Designing a minibinder against pimeloyl-ACP methyl ester carboxylesterase

The binder covers a mostly helical surface of pimeloyl-ACP methyl ester carboxylesterase from Pseudomonadota, where leucines, prolines and a phenylalanine lie among several arginines. Nothing here has been made or assayed, so all structures and effects on binding are computed.

The target sequence is: MAAPVTDPAVAPLIEHAALGDVTLGYVSRGQGPLVICLHGFPDTLDGFLPVLDALAAAGFRAVAPGMRGYLPSSRAISGRYRVEELAQDVVGLADALGADTFSIIGHDWGAVTAYAAANLAPQRVRRLVTAAVPHTAHFLRSPTLQQLRRSHYIFRFQLPGWAERRIPRDDFAWLRGLIRSWSPDWPYREADLARLLATMSDPARLKATIQYYRELPRGLASAQTRRLVFGTVAAPTRIIYGGRDGCIGSEMFPGQSAHFATPPDLCLIPDAGHFMQWEQPQRFAELAVEFLSR

The 77-residue starting binder is: MSKISAELLDLIFDAVVAIQLVFEGYDDDDFDKEIFKEFDKFVKALKSDDDDEDNLEEILEKLREIARKALERRRRR

Predicted complex (target, then binder):
Amino acid sequence: MAAPVTDPAVAPLIEHAALGDVTLGYVSRGQGPLVICLHGFPDTLDGFLPVLDALAAAGFRAVAPGMRGYLPSSRAISGRYRVEELAQDVVGLADALGADTFSIIGHDWGAVTAYAAANLAPQRVRRLVTAAVPHTAHFLRSPTLQQLRRSHYIFRFQLPGWAERRIPRDDFAWLRGLIRSWSPDWPYREADLARLLATMSDPARLKATIQYYRELPRGLASAQTRRLVFGTVAAPTRIIYGGRDGCIGSEMFPGQSAHFATPPDLCLIPDAGHFMQWEQPQRFAELAVEFLSR
Amino acid sequence: MSKISAELLDLIFDAVVAIQLVFEGYDDDDFDKEIFKEFDKFVKALKSDDDDEDNLEEILEKLREIARKALERRRRR
């Protein structure tokens, strides 16, 4: 049986890990070596549910948390959403689950977080599968002009209040437009967006999701943050990217090997946009499971 | 597709950081119309099919200067 898209009439069981600054809500499947699956913006853990089923069938303990600020996780008590805190949440979740070592699948901001976690705890991260985002340093230091154009929304998010007022307007019309532009071939159902829109309907949570973007440039003043963002990733890495991705173009993925101890395994899905785990869950899961099982 | 120059990249980071410093502790209802107007110009220039880095640099230099002046005003409080 192909890994099913979760039936919207049956909500997954949410478990919780209290990490102090946040309580992470997560879905767990299977037994075995731990794999943590990290979603991005604007998204939720739900896109990983078919991937969790595939990982469990392959003998892994697969876990997908809501990222801090996103349902079903809490907002940060500290109000902090720096790369440091994102990476610490991953390690903290692994600690709460009793795993000395673990692998990570990360999409979008989850990919940025995955790279940072691998630099925070290199002895603990076995393998990475990242999606839709090259090494963070490569993205920041080597953008094309075309990529700068695709990233126009990031500059708008730097303006206080702009995203908070714009995103909920007209039944999230701007946000829905962004999703369509990033994944032109994704025929999403309204149910696919339910947790995302519930998250974005809470003004405090909406603000938290945007703070990721605002705290990255400021955070680079910190030597610790620079080590996490620019550090060479020791873990073996596969990077999956989409040929139809309107968020980060396919031209951004070659040429990043200097940021890894071993050159990353690059996998293009020609017909996928940005939300590839939603668009082609079976293909995405096959690429992830194959690499993590090596 | 060509990578942007190191000079433009440095200017982008400087402008973003300067704007963030101006808005440190910012209440969502407070706007500097001049900064928003110039940021709108930047976003519009980015979305143009024009590959003119000089135009982008000019807009970003102005944004950085606007942010610097606003920071000086804030420090006088």

The binder's N-terminal loop runs along target residues 142 to 145. Its first helix lies against the target's F155, Q158, P217 and R218, and its second against H152, F155, R156 and L159. Each candidate adds substitutions to the best design so far and is compared with it. Residues numbered below 78 belong to the binder, and those from 140 upward to the target.

The first candidate, I12V/Q20L/L46H, ranks far lower and is dropped. In the starting design, I12 and L46 both rest on the target's L148 and F155, while Q20 hydrogen bonds to Q158 and the backbone of R214. Valine is shorter, leucine cannot make those side-chain hydrogen bonds, and histidine brings polarity to a greasy patch. Any of these could hurt, but the variant cannot be placed on the target reliably, so its contacts are unknown.

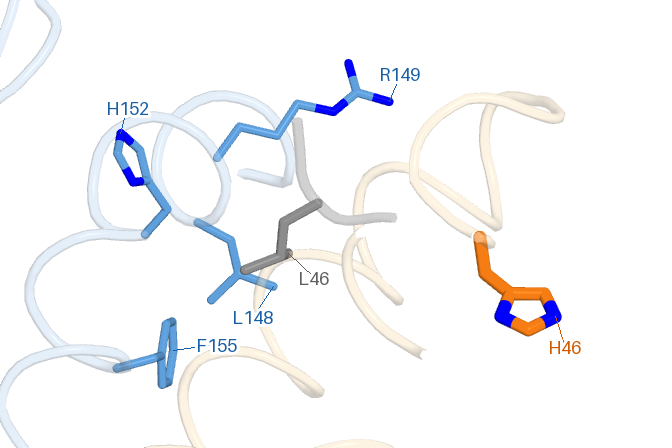
L46H laid onto the earlier design's pose near L148, R149, H152 and F155, with the old side chain gray, the new one orange and target residues blue. In every panel, a dashed line is a polar contact in that particular model; the text follows the consensus of the predictions, so the two can differ.

S2K/D49E is predicted to strengthen binding, and both substitutions are kept. Position 2 hydrogen bonds to the target's L145 from backbone to backbone, whether it holds serine or lysine. Position 49, in the loop after the second helix, only grazes R149 with either acid. The contacts do not explain the gain.

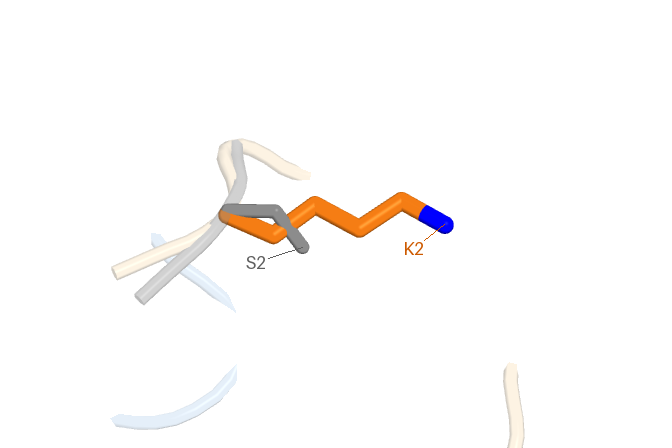
S2K, with no target residue close enough to be drawn.

I4V/F36R comes out ahead in the prediction and becomes the best design so far. The smaller V4 keeps the backbone hydrogen bond to the target's P143 and still nestles against P143, L145 and L148. In the second helix, F36 leaned on L159, whereas R36 finds no consistent partner in this model. Elsewhere, the binder's F13 settles onto P217 and K3 leaves S142. The added nonpolar contact may help, but neither substitution can be credited alone.

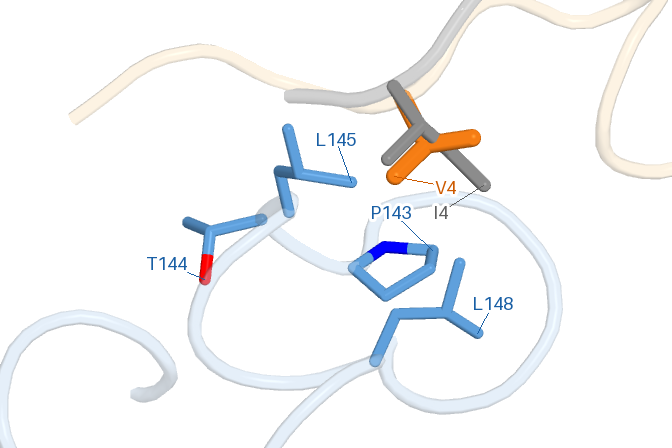
I4V beside the target's P143, T144, L145 and L148.

With F39I/R74K, the design ranks higher again, and the pair is carried forward. F39, in the second helix, touched the target's F155 and L159, and isoleucine here retains only L159. Position 74, in the third helix, is off the interface. The binder's D10 gains a salt bridge to R141, V43 reaches H152, and K47 is no longer close to the like charge of R156. Perhaps a smaller side chain at 39 lets the helix sit better, though it is not tested separately.

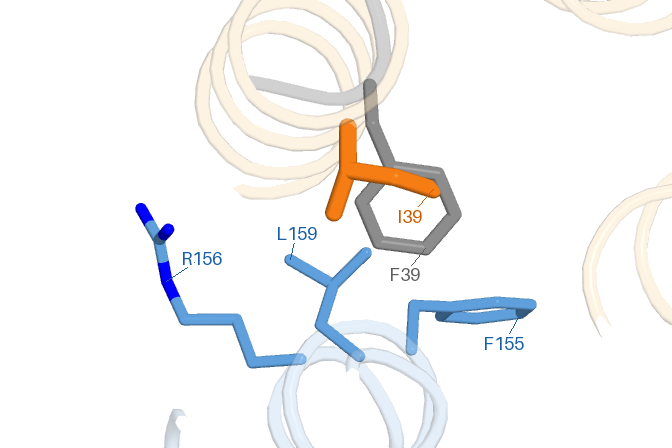
F39I near the target's F155, R156 and L159.

G25Q/D32V/R73E is predicted to boost binding, making it the best design so far. These positions, one in each helix, have no lasting contact with the target before or after. Even so, the binder's V17 and Q20 now press against P217, while the D10 salt bridge to R141 disappears. Any benefit is probably indirect. Glutamine suits a helix better than glycine does, for example, and might steady the end of the first helix.

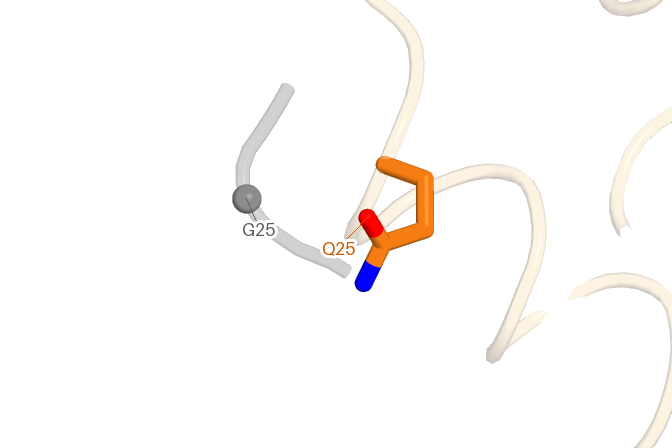
G25Q with the old binder laid onto the new pose, and no target residue near enough to draw.

L9I/K44D is predicted to be neutral and is not kept. In the first helix, isoleucine covers the target's R141 and P143 just as leucine does, so the two isomers seem interchangeable here. In the second helix, K44 had no regular partner and D44 merely brushes R156. The salt bridge from D10 to R141 returns without apparent benefit.

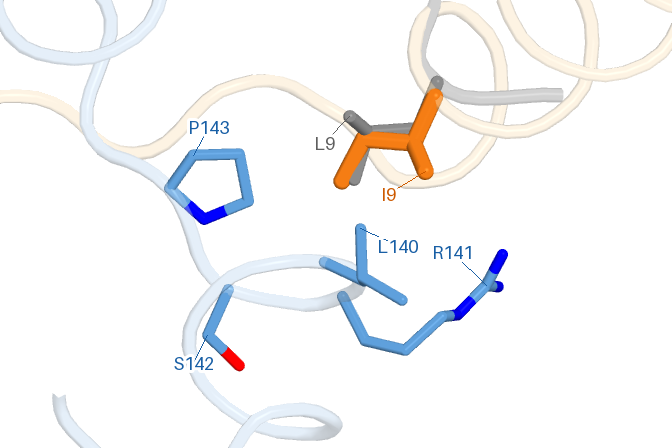
L9I next to the target's L140, R141, S142 and P143.

I12S/D51E is predicted to weaken binding and is set aside. I12 spans the target's L148 and F155, but the small, polar serine reaches only F155. D51, in the loop after the second helix, lies against L145 and forms a salt bridge with R149, while glutamate hardly reaches either. The binder's L8 picks up L148 and L46 adds packing on R149, but Q20 slips off P217. Poorer nonpolar coverage and the lost ion pair are both plausible causes.

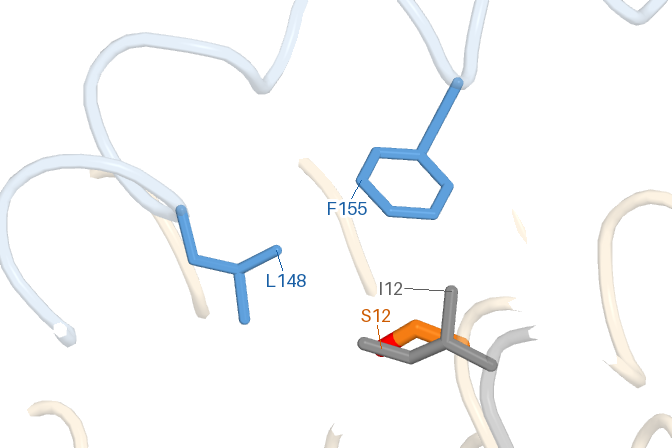
I12S facing the target's L148 and F155.

M1G/S48D ranks about the same, so the best design so far stands. M1 lies across the target's T144, Q146 and E251, and glycine keeps only a faint touch on T144. Position 48 has no stable contact as serine or aspartate. The methionine appears to contribute little, as might be expected at a flexible chain end.

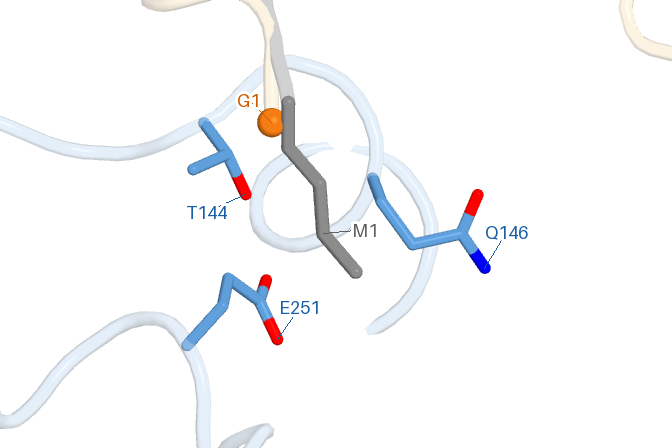
M1G near the target's T144, Q146 and E251.

Q20D/R36L comes out far behind in the prediction and is discarded. Aspartate at 20 forms a salt bridge with the target's R218, but gives up the hydrogen bonds to Q158 and the R214 backbone, along with the P217 contact. Unlike glutamine, it cannot donate a hydrogen bond to a backbone carbonyl. In the best design so far, R36 rests on L159 and hydrogen bonds to the P160 backbone, despite the nearby positive charge of R165. Leucine keeps only the L159 contact. The binder's F13 and V17 also leave P217, and V16 leaves F155. This loosening of the first helix points toward Q20D, although R36L may share the blame.

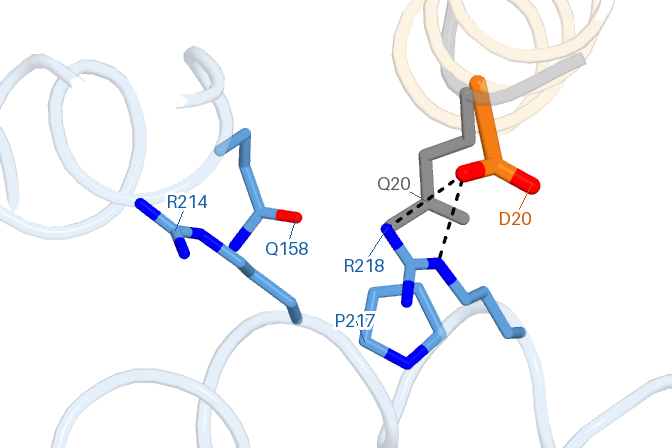
Q20D among the target's Q158, R214, P217 and R218.

For K44D/D51S, predicted binding is essentially unchanged, and neither substitution is adopted. D44 gains a salt bridge with the target's R156, although the binder's K47 also comes near that arginine. S51 loses the L145 contact and trades the R149 salt bridge for a backbone hydrogen bond. The changes could cancel, but the result suggests that D51 is replaceable and that I12S was the costlier half of I12S/D51E.

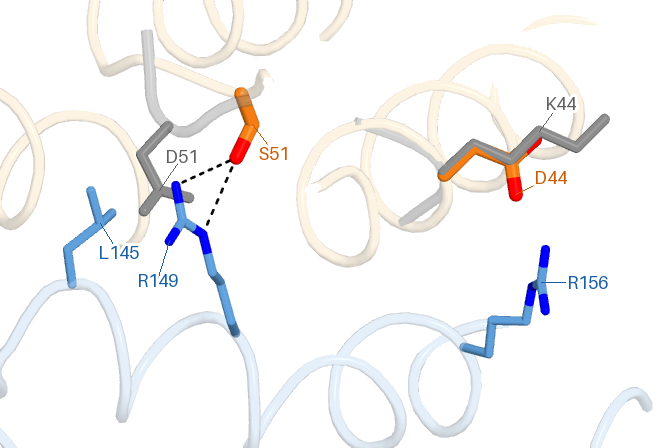
D51S and K44D with the target's L145, R149 and R156.

L21E/D40E makes no real difference to the ranking and is left behind. L21, in the first helix, leans on the target's R218, and glutamate loses that contact without forming an ion pair. In the second helix, either acid at 40 makes a salt bridge with R156, and K47 again approaches it. The L21 contact looks dispensable, and the length of the acid at 40 seems unimportant.

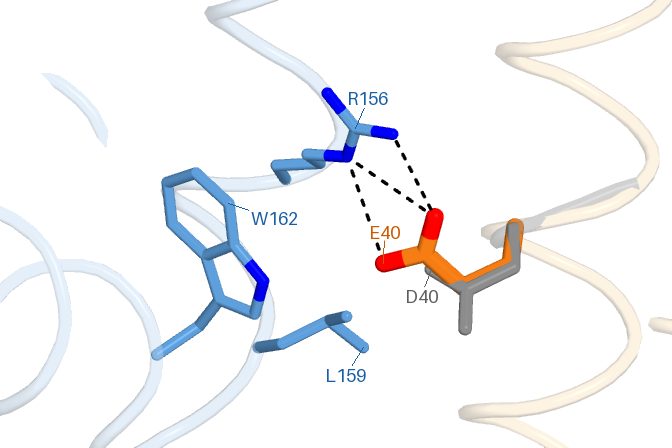
D40E near the target's R156, L159 and W162.

The prediction for V43A/S48D/D52S is also neutral, so nothing is carried forward. Alanine at 43, in the second helix, keeps valine's contact with the target's R156 but falls short of H152. Positions 48 and 52 remain without firm contacts, while the binder's E49 gains a salt bridge to R149. A smaller side chain seems tolerable at 43, at least in this combination.

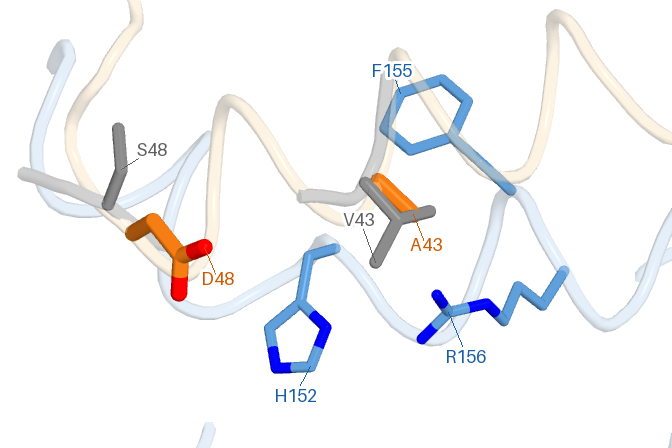
V43A and S48D beside the target's H152, F155 and R156.

K44D/S48D comes out level with the best design so far and is not retained. D44 forms a salt bridge with the target's R156, and D48 just skims R149. The binder's E49 adds a backbone hydrogen bond to R149, and M1 loses Q146. Acids look like a natural match for these arginines, but exposed ion pairs compete with water, which may be why they add so little.

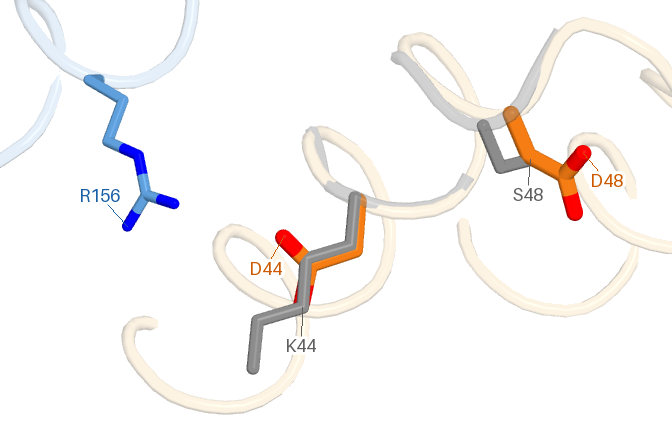
K44D and S48D with the target's R156.

L21A/F42E is predicted to be strongly deleterious and is rejected. Alanine at 21 loses the target's R218. F42, in the second helix, sits against the ring of F155, and glutamate abandons that contact. The binder's V43 comes to touch F155, but F13, V17 and Q20 all lose P217. Since L21E lost the same R218 contact at no evident cost, F42E is the likelier cause. A charged side chain is a poor replacement for an aromatic ring in a nonpolar cluster.

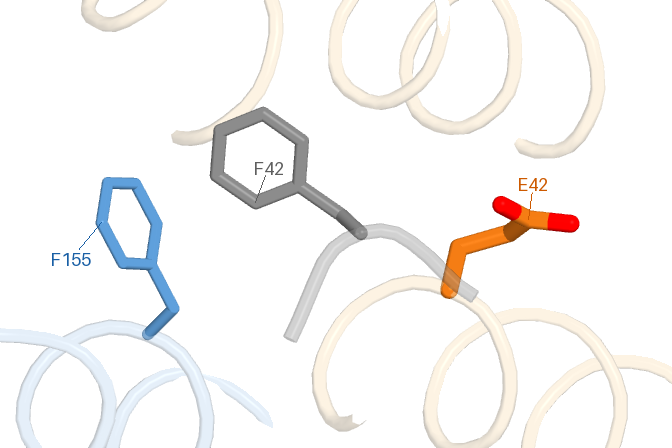
F42E opposite the target's F155.

M1G/L9I/D30E ranks neither higher nor lower and is not taken up. G1 again retains just a trace of contact with the target's T144, and I9 preserves the packing on R141 and P143. Position 30, in the second helix, stays clear of the target with either acid. This agrees with the earlier neutral results at positions 1 and 9.

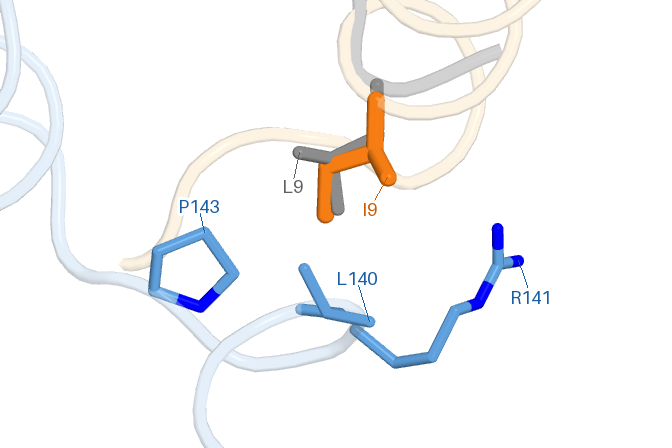
L9I against the target's L140, R141 and P143.

D40E/K44D leaves predicted binding about where it was and is not kept. E40 maintains the salt bridge to the target's R156, D44 scarcely touches that arginine, and the binder's K47 is again close to it. A second acid near R156 brings no apparent gain.

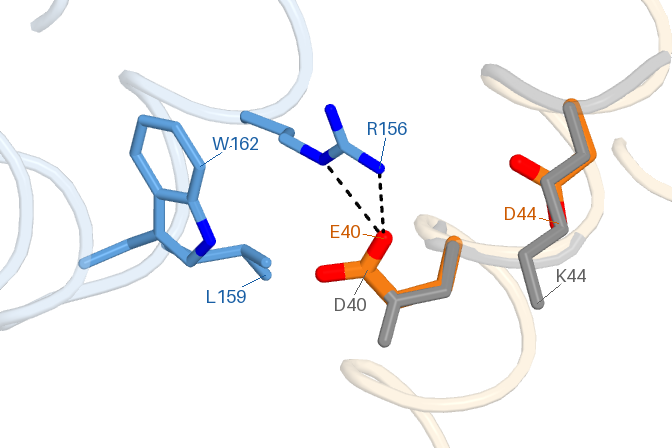
D40E and K44D near the target's R156, L159 and W162.

The best design overall is the one reached with G25Q/D32V/R73E, carrying S2K/I4V/G25Q/D32V/F36R/F39I/D49E/R73E/R74K relative to the start. It ranks far higher than the starting binder, and its interface is predicted with confidence. In this model, I39 touches the target's F155 as well as L159.

Its sequence is: MKKVSAELLDLIFDAVVAIQLVFEQYDDDDFVKEIRKEIDKFVKALKSEDDDEDNLEEILEKLREIARKALEEKRRR

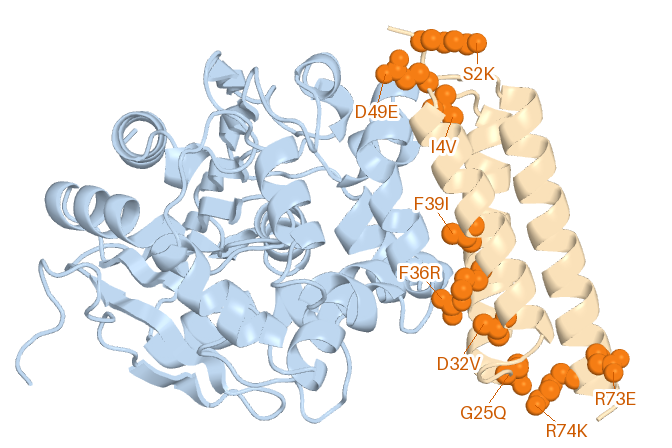
The whole final complex, with the target pale blue, the binder pale orange and side chains that differ from the start as orange spheres.

The predictions favor a binder that covers the target's L148 and F155 with substantial nonpolar side chains, here I12, F42 and L46, supported by V16 and I39. They also favor a first helix held against P217 by F13, V17 and Q20, with the glutamine hydrogen bonding to Q158 and the R214 backbone. The N-terminal loop pairs with the backbone of P143 and L145, and modest aliphatic residues serve at positions 4 and 9. Around the edge, E24, D40 and D51 meet R218, R156 and R149, but adding more acids brings no predicted gain, and positions 1, 21, 43, 44 and 48 tolerate the changes tried.

The changes to avoid are smaller or polar side chains at 12, charge or polarity at 42 and 46, and loss of the glutamine at 20. Each appears only alongside other substitutions, so these warnings are inferences. Together they suggest preserving the nonpolar center and the hydrogen bonds beside it before seeking new salt bridges.